Engineer: The binder covers a mostly helical surface on a DUF3310 domain-containing protein from Allobaculum, where exposed leucines and aromatic rings lie among polar side chains.

The target is: MNGQEHYNGWDCFDKMVELYGIDEVRIFCKLNAFKYLYRCKHKAGDDDLSKALMYLQKYFELKSLRDVQST

The starting antibody Fv is: VH: EVKLVESGGGLVKLGGSLKLSCAASGFTFSSSDMSWVRQTPEKRLELVAAILTIRNFPYYPDTVKGLFTISRDNAKNTLYLQMSRLKSEDTALYYCTRANQDFDTGKFTDYWGQGTSVTVSS VL: DIVLTQSTSSLSASLGDRVTITCRASQDILLLLSWYQQRPDGTVKLLIYYNSFLQSGVPSRFSGSGSGTDYSLTITNLEQEDIATYFCQQLPPFLGTTFGGGTKLEIK

Computed backbone of the complex, before any changes:
Amino acid sequence: MNGQEHYNGWDCFDKMVELYGIDEVRIFCKLNAFKYLYRCKHKAGDDDLSKALMYLQKYFELKSLRDVQST
Amino acid sequence: EVKLVESGGGLVKLGGSLKLSCAASGFTFSSSDMSWVRQTPEKRLELVAAILTIRNFPYYPDTVKGLFTISRDNAKNTLYLQMSRLKSEDTALYYCTRANQDFDTGKFTDYWGQGTSVTVSS
Amino acid sequence: DIVLTQSTSSLSASLGDRVTITCRASQDILLLLSWYQQRPDGTVKLLIYYNSFLQSGVPSRFSGSGSGTDYSLTITNLEQEDIATYFCQQLPPFLGTTFGGGTKLEIK
């Protein structure tokens, strides 16, 4: 390691869940999935489709976490 | 270089217990999603446990819920699978896996160890 | 649970051939599908994630396509090193994830 703390976006994501709760972050994931799908509508930007699918997958993962915590 | 080395497999009697270990190196262990996937003698692949970075949430499919426990020791960079009340259908090759996804690009990488064999004898 | 069916359990082909391996899901999986190669020695590698994205270091003769419930892996210009069993997986990396039964590829 170059002696510097590295930003990890997943640490931020986990903190958002802690602070705002699963339901709020699920909405964030859904809206981001929509944003990236809208941006990639002409097959442009392979990163945009990959990001859209990442957020879609996280949307489902958070539903599963919510369901376990509710029971 | 990412390395995953499983150990702790072997022969165990019906109803017995066994603890598998996966020594990890080459990545930030505490911030990685990790799992155990087994391959049965029929060559089917099945997830048996996962531990997510989000909330350190452990996940189990219904087939092993209450019987297996996944855990990790971040100080030792080691993932564990504690198996209890072993049945013949738990005979399999157990793989340790590490998933990493780049939050900024969505690019996904996945690494599998070589596996450790568990045989449950009657 | 989402069932993944690989209808062909074994497939034979010649070097240089193009082969297609299919995976059918019991419901729409929204492109959340991966393909894995398991070599005869047991080594498992990710080939394709999110249906169509090639993992770094995977030869471009591998490609994925499909949508909804029907997905496929295509290998062109088949090489000796492609002798392996190929598995599909839905909803990687973990929650609710299931694997297809595998398709063993043999070279004539």

Analyst: Every structure and outcome here is predicted, and none is measured in an assay. Numbering runs sequentially along each chain. Binder residues are marked VH or VL, and unmarked ones are the target's.

Engineer: In CDR-L3, VL Pro92 grazes Gln57, VL Pro93 grazes Gln57 and Glu61, and VL Phe94 has no steady partner. How would VL Pro92Leu+Pro93Tyr+Phe94Ile fare against the starting design?

Analyst: Far better, by prediction, so it becomes the baseline. VL Leu92 and VL Tyr93 both rest against Phe60, while VL Ile94 brushes Gln57. VH Gln101 gains a hydrogen bond to Gln57, though VH Arg55 loses its salt bridge to Asp14. Covering the exposed Phe60 ring probably helps, but the mutations share the credit.

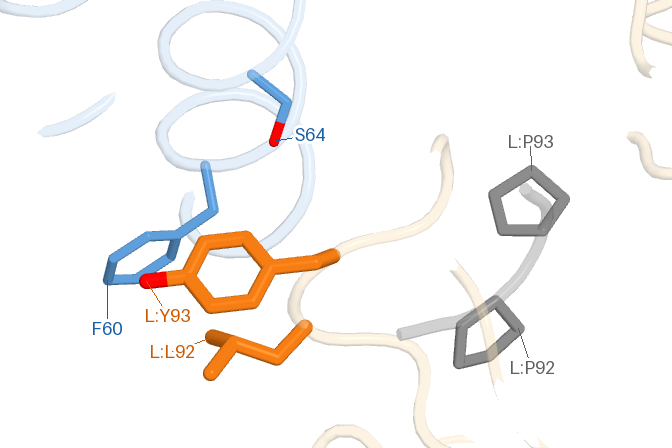
VL Pro92Leu+Pro93Tyr near Phe60 and Ser64, the old binder overlaid on the new pose, with old side chains gray, new ones orange and target residues blue. Here and below, any dashes link polar atoms that lie close in one sampled model; only those that persist from model to model count as bonds in the text.

Engineer: VH Leu52 contacts Glu61, VH Gly106 makes a backbone hydrogen bond with Ser50, and VL Tyr50 covers Leu53, Met54 and Gln57, hydrogen-bonding to the last. Does VH Leu52Val+Gly106Ser plus VL Tyr50Asp reinforce the interaction?

Analyst: No, it is predicted to be badly undermined, with no reliable pose. Replacing a ring with a charge beside hydrophobic residues is one plausible cause.

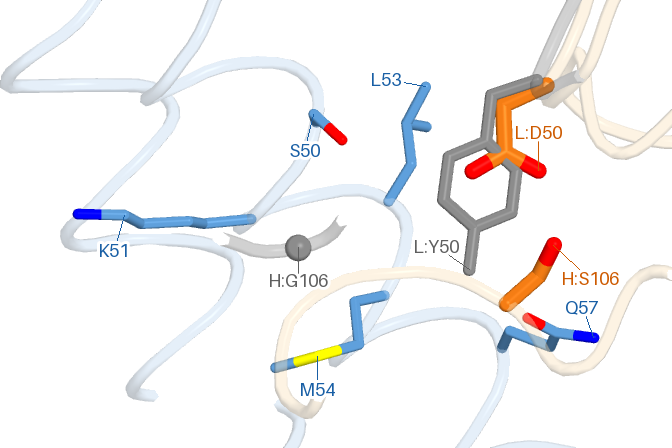
VL Tyr50Asp and VH Gly106Ser on the baseline pose, near Ser50, Leu53, Met54 and Gln57.

Engineer: VH Phe103 sits against Gly9, Trp10 and Tyr55, while VH Lys107 and framework VL Tyr49 skim Ser50. Does VH Phe103Leu+Lys107Met plus VL Tyr49Trp favor binding?

Analyst: It strongly disfavors predicted binding, and the placement becomes uncertain. Leucine may fill that aromatic corner poorly, though the other mutations could also contribute.

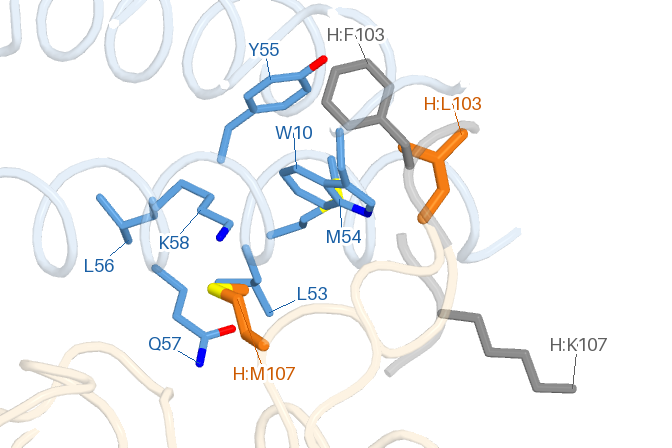
VH Phe103Leu+Lys107Met on the baseline pose, near Trp10, Met54 and Tyr55.

Engineer: VH Thr105 lightly touches Asp47, Ser50 and Lys51, and VL Leu30 lies against Leu56 and Phe60. Is VH Thr105Asn plus VL Leu30Ile better, worse or equivalent?

Analyst: A far worse binder, as modelled. VH Asn105 only grazes Ser50, VL Ile30 keeps Leu56 but loses Phe60, and VH Gln101 leaves Trp10 and Met54. Isoleucine branches nearer the backbone, which may cost it the reach to Phe60.

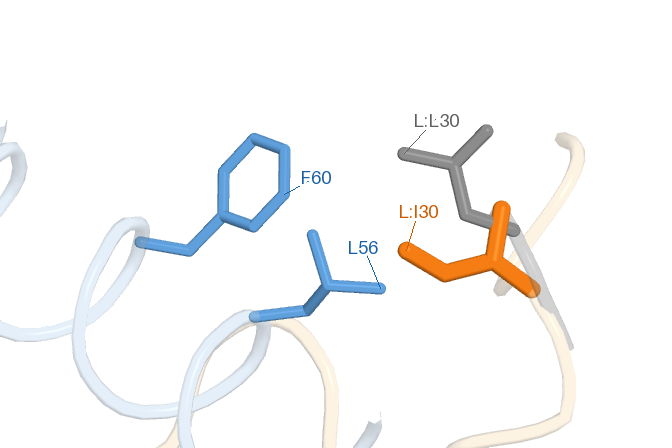
VL Leu30Ile beside Leu56 and Phe60.

Engineer: VH Gly106 has its backbone bond to Ser50, and VL Leu91 brushes Gln57. Does VH Gly106Pro plus VL Leu91Ser push affinity up or down?

Analyst: Predicted affinity falls sharply, without a dependable pose. Proline lacks an amide hydrogen and restricts the backbone. Like the earlier serine, it may distort a turn that suits glycine, though neither appears alone.

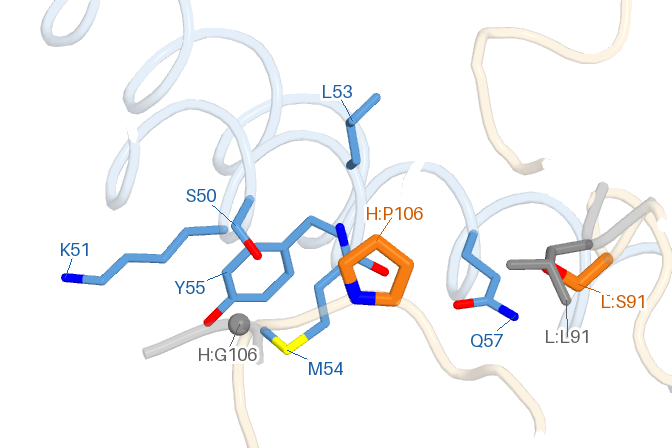
VH Gly106Pro and VL Leu91Ser on the baseline pose, near Ser50 and Gln57.

Engineer: VL Leu32 nestles among Leu53, Leu56 and Gln57, and VL Tyr49 skims Ser50. Does binding get better or worse with VL Leu32Asn+Tyr49His?

Analyst: Much worse, the prediction says, and no arrangement is convincing. A polar amide is probably a poor partner for the target's leucines.

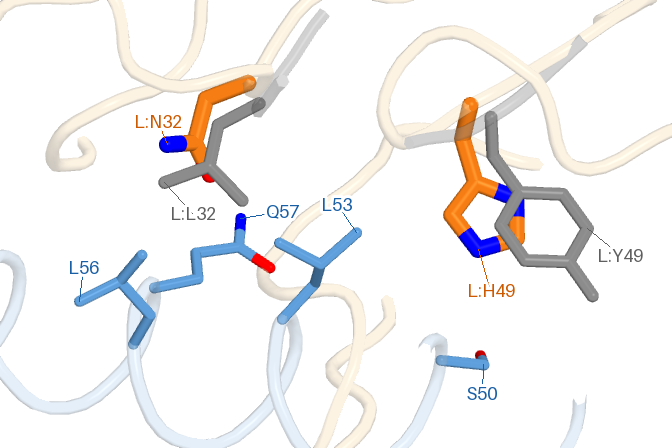
VL Leu32Asn+Tyr49His on the baseline pose, near Ser50, Leu53, Leu56 and Gln57.

Engineer: VH Asp33 sits near the like-charged Glu61, VH Thr105 grazes Asp47, Ser50 and Lys51, and VL Tyr93 covers Phe60. How would VH Asp33Tyr+Thr105Ala plus VL Tyr93Asn compare with the baseline?

Analyst: It is expected to be far worse, and its docking is unclear. Any relief of charge repulsion may be outweighed by uncovering Phe60 or crowding in a new ring.

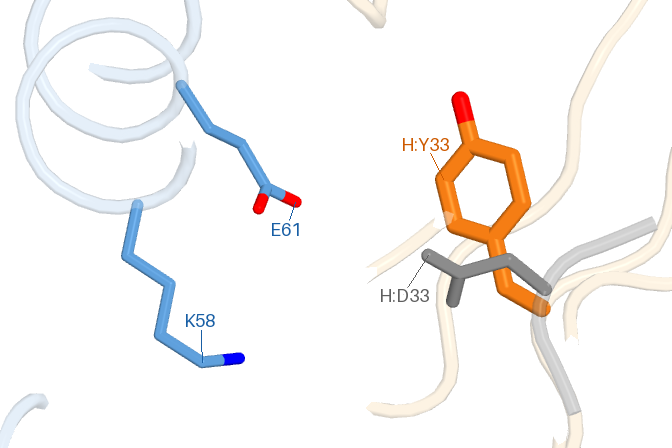
VH Asp33Tyr beside Lys58 and Glu61.

Engineer: VH Arg55 grazes Val17, and VL Leu92 contacts Phe60. VH Gln101 lies against Trp10 and Met54, with a backbone hydrogen bond to Trp10 and another bond to Gln57. Would VH Arg55Trp+Gln101Trp plus VL Leu92Met reinforce the interface?

Analyst: No, the modelled interaction is severely weakened, with no trustworthy pose. Tryptophan may be too bulky for the central site of VH Gln101, and it cannot copy an amide's bonding.

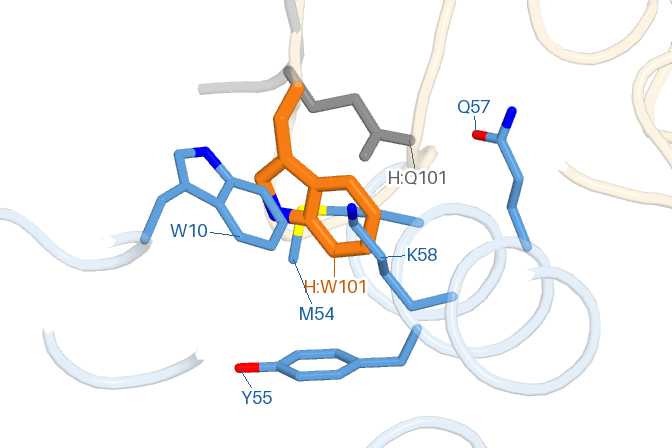
VH Gln101Trp on the baseline pose, near Trp10, Met54 and Gln57.

Engineer: VH Ile54 contacts Asp14 and Leu65, VH Gln101 links Trp10, Met54 and Gln57, and VH Phe103 meets Gly9, Trp10 and Tyr55. Does VH Ile54Lys+Gln101Asn+Phe103His favor binding?

Analyst: It heavily disfavors binding in the prediction, leaving the pose unresolved. Lysine could pair with Asp14 in principle, but the set trades away hydrophobic surface and shortens the central amide's reach.

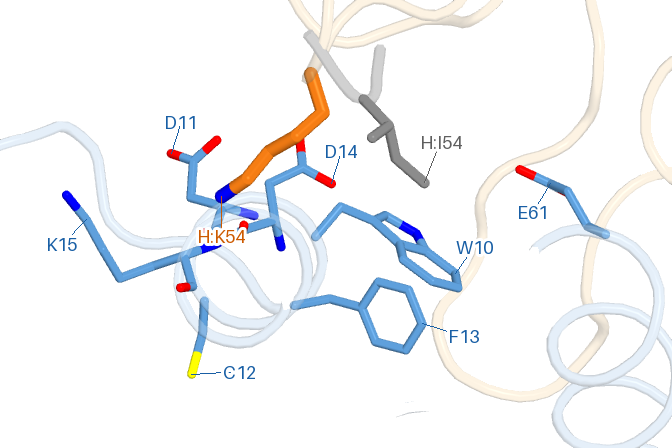
VH Ile54Lys on the baseline pose, near Phe13, Asp14 and Glu61.

Engineer: VH Phe57 rests on Leu65, Val68 and Gln69, VH Asp33 is near Glu61, and VH Thr105 grazes Asp47, Ser50 and Lys51. Is VH Asp33Glu+Phe57Glu+Thr105Ala better, worse or equivalent?

Analyst: A much worse predicted binder. VH Glu57 merely brushes Gln69, VH Ala105 skims Ser50, and VH Glu33 still faces Glu61. VH Gln101 also loses Trp10 and Met54. A carboxylate probably cannot replace a ring over Leu65 and Val68.

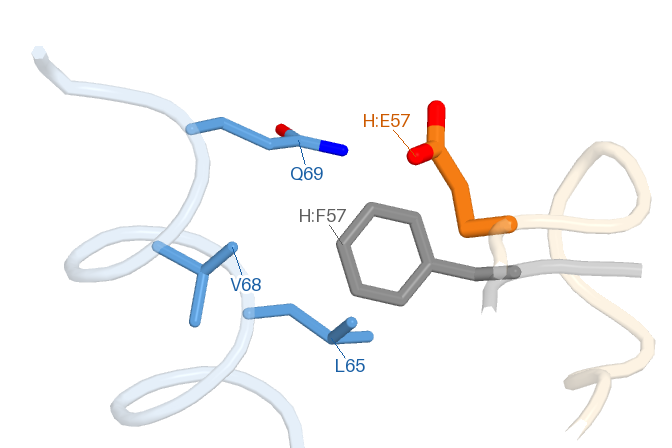
VH Phe57Glu beside Leu65, Val68 and Gln69.

Engineer: VH Arg55 grazes Val17, VL Leu31 contacts Leu53, and VL Leu92 contacts Phe60. Does VH Arg55Ile plus VL Leu31Met+Leu92Met move affinity up or down?

Analyst: Far down, as computed, with no settled placement. The old contacts don't explain so large a drop, since methionine preserves hydrophobic character.

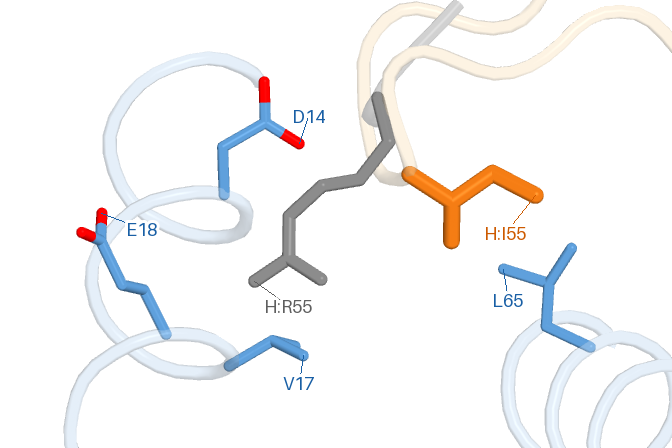
VH Arg55Ile on the baseline pose's neighbors Asp14, Val17, Glu18 and Leu65.

Engineer: VH Phe103 meets Gly9, Trp10 and Tyr55, VL Tyr49 skims Ser50, and VL Leu95 lies against Ser64 and Leu65. Is binding better or worse with VH Phe103Trp plus VL Tyr49Asn+Leu95Tyr?

Analyst: Predicted binding is far worse. The pose shifts: VH Trp103 swaps Tyr55 for Met54, VL Tyr95 moves to Glu61, and VL Asn49 has no steady contact. Hydrogen bonds from VH Gln101 to Gln57 and VH Asp104 to Lys51 disappear. The larger rings may push the binder out of register.

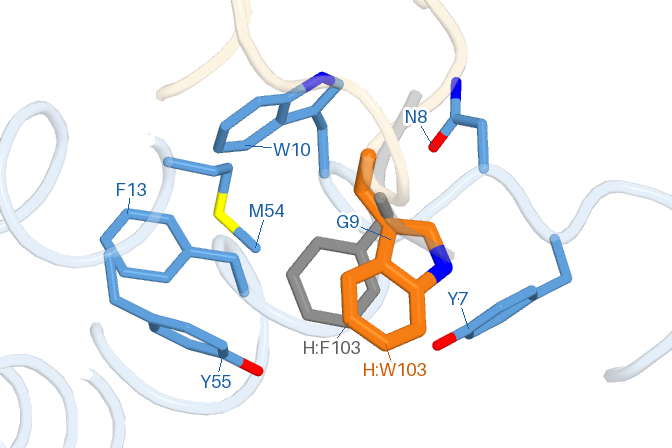
VH Phe103Trp near Gly9, Trp10, Met54 and Tyr55.

Engineer: VL Leu91 brushes Gln57, while VL Leu92 and VL Tyr93 cover Phe60. How would VL Leu91Phe+Leu92Val+Tyr93Arg fare?

Analyst: Worse than the baseline, by prediction. VL Phe91 presses against Gln57, which loses its bond to VH Gln101. VL Val92 keeps Phe60, but VL Arg93 only grazes Ser64. Losing the ring-to-ring contact and the hydrogen bond probably both matter.

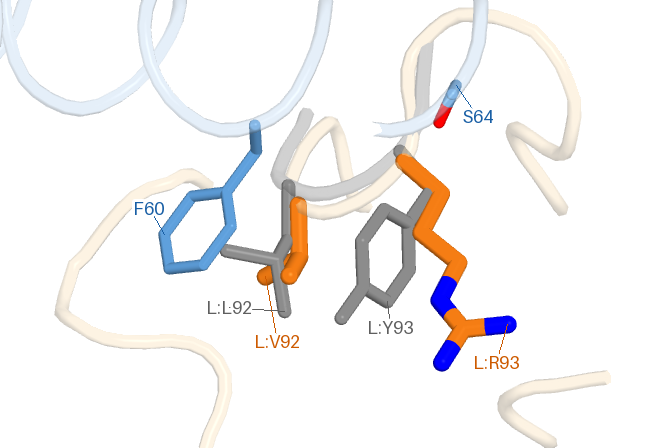
VL Leu92Val+Tyr93Arg beside Phe60 and Ser64.

Engineer: VH Leu52 contacts Glu61, and VH Arg55 grazes Val17. Is the interaction reinforced by VH Leu52Phe+Arg55Gly?

Analyst: No, it is predicted to be greatly undermined, with the pose in doubt. Phenylalanine may crowd the helix and glycine may loosen CDR-H2, but the contacts cannot settle the cause.

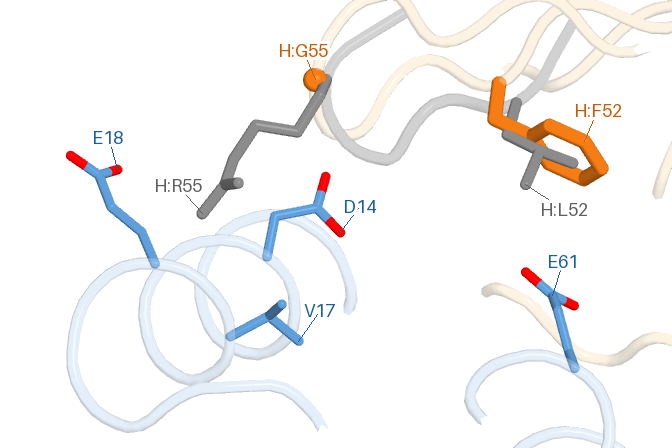
VH Leu52Phe+Arg55Gly on the baseline pose, near Val17, Glu18 and Glu61.

Engineer: VH Tyr59 contacts Val68, VH Asp104 makes a backbone hydrogen bond with Lys51, and VH Lys107 skims Ser50. Does VH Tyr59Phe+Asp104Asn+Lys107Phe favor binding?

Analyst: It strongly disfavors modelled binding, and no pose is credible. Removing charges from CDR-H3 might alter the loop's shape, though the contacts give no clear reason.

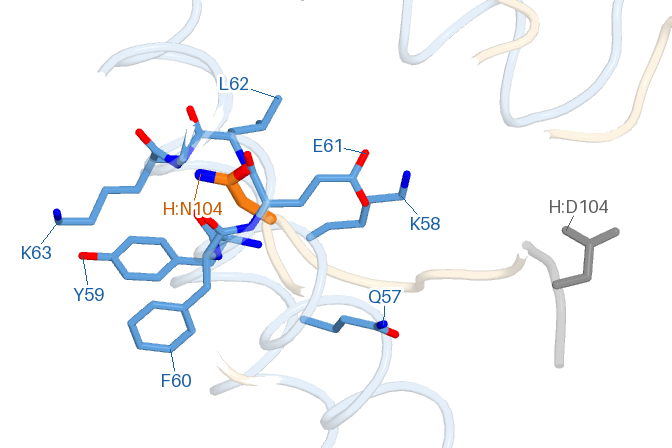
VH Asp104Asn on the baseline pose, with Gln57 through Ser64 drawn.

Engineer: In CDR-H3, VH Phe108 brushes Gln57, and VH Asp110 has no steady target contact. Is VH Phe108Leu+Asp110Val better, worse or equivalent?

Analyst: A better predicted binder, and the new baseline. Neither new residue steadily touches the target, and VH Phe57 loses Gln69, so contacts don't explain the gain. The base of the loop may simply settle more favorably.

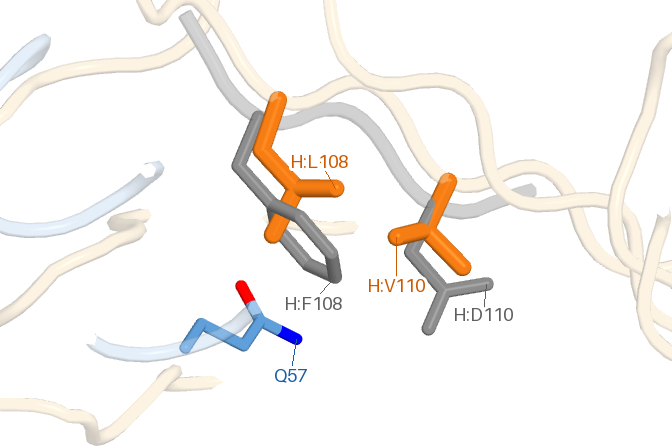
VH Phe108Leu+Asp110Val with Gln57.

Engineer: VL Phe53 lies over Gly45, Asp46, Leu49 and Ser50, VL Ile94 now contacts Glu61, and VL Leu95 meets Ser64 and Leu65. Does VL Phe53Tyr+Ile94Phe+Leu95Ile push affinity up or down?

Analyst: Down, in the prediction. VL Tyr53 keeps Leu49 and Ser50 and hydrogen-bonds to the backbone of Asp46 and Ser50. However, VL Phe94 loses steady contact and VL Ile95 retains only Ser64. The new bonds apparently don't repay the lost packing.

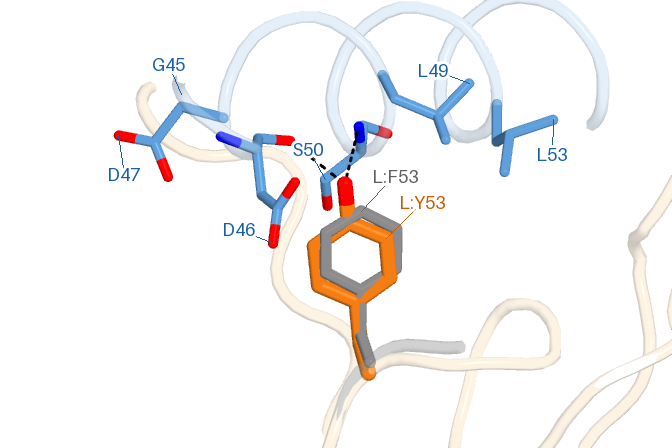
VL Phe53Tyr near Gly45, Asp46, Leu49 and Ser50.

Engineer: VL Leu31 contacts Leu53, and VL Tyr50 spans Leu53, Met54 and Gln57, hydrogen-bonding to the last. Does binding get better or worse with VL Leu31Trp+Tyr50Ser?

Analyst: Worse, as modelled. Both new residues touch only Leu53, Gln57 loses its bonds to both chains, and VL Phe53 leaves Asp46. Like aspartate earlier, serine probably lacks the ring's breadth and reach.

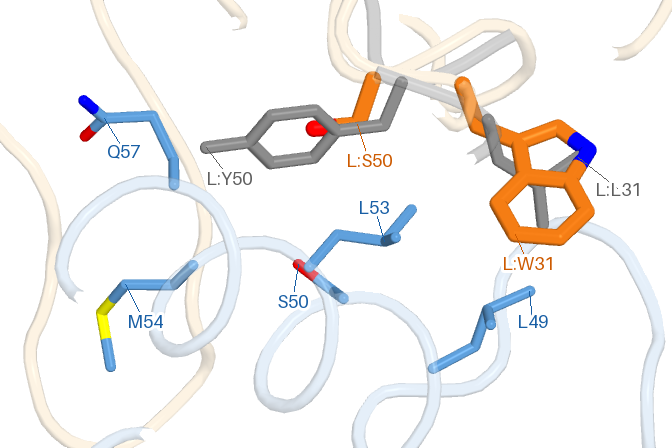
VL Leu31Trp+Tyr50Ser near Leu53, Met54 and Gln57.

Engineer: Which design comes out best overall?

Analyst: The one carrying VL Pro92Leu+Pro93Tyr+Phe94Ile and VH Phe108Leu+Asp110Val. It is predicted to bind far better than the start, with a confidently modelled interface.

Its sequence is: VH: EVKLVESGGGLVKLGGSLKLSCAASGFTFSSSDMSWVRQTPEKRLELVAAILTIRNFPYYPDTVKGLFTISRDNAKNTLYLQMSRLKSEDTALYYCTRANQDFDTGKLTVYWGQGTSVTVSS VL: DIVLTQSTSSLSASLGDRVTITCRASQDILLLLSWYQQRPDGTVKLLIYYNSFLQSGVPSRFSGSGSGTDYSLTITNLEQEDIATYFCQQLLYILGTTFGGGTKLEIK

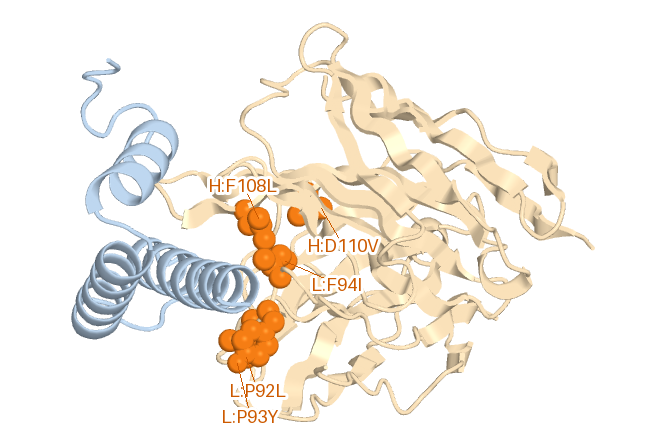
The final complex, target pale blue and binder pale orange, with side chains that differ from the start as orange spheres.

Engineer: What does this target want from a binder?

Analyst: The predictions favor hydrophobic cover along its helical face. VL Leu30, VL Leu92 and VL Tyr93 surround Phe60, while VL Leu31 and VL Leu32 cover Leu53. VH Phe57 and VL Leu95 meet Leu65, and rings at VH Phe103 and VL Phe53 cover the patches around Tyr55 and Leu49. At the center, they favor VH Gln101 and VL Tyr50 lying against Met54 and hydrogen-bonding to Gln57, with VH Gly106 keeping its backbone bond to Ser50.

They disfavor charged or small polar residues on the hydrophobic patches, extra bulk at VH Gln101 or VH Phe103, and giving up packing for peripheral hydrogen bonds. Since every variant combines mutations, these preferences for individual positions remain inferences.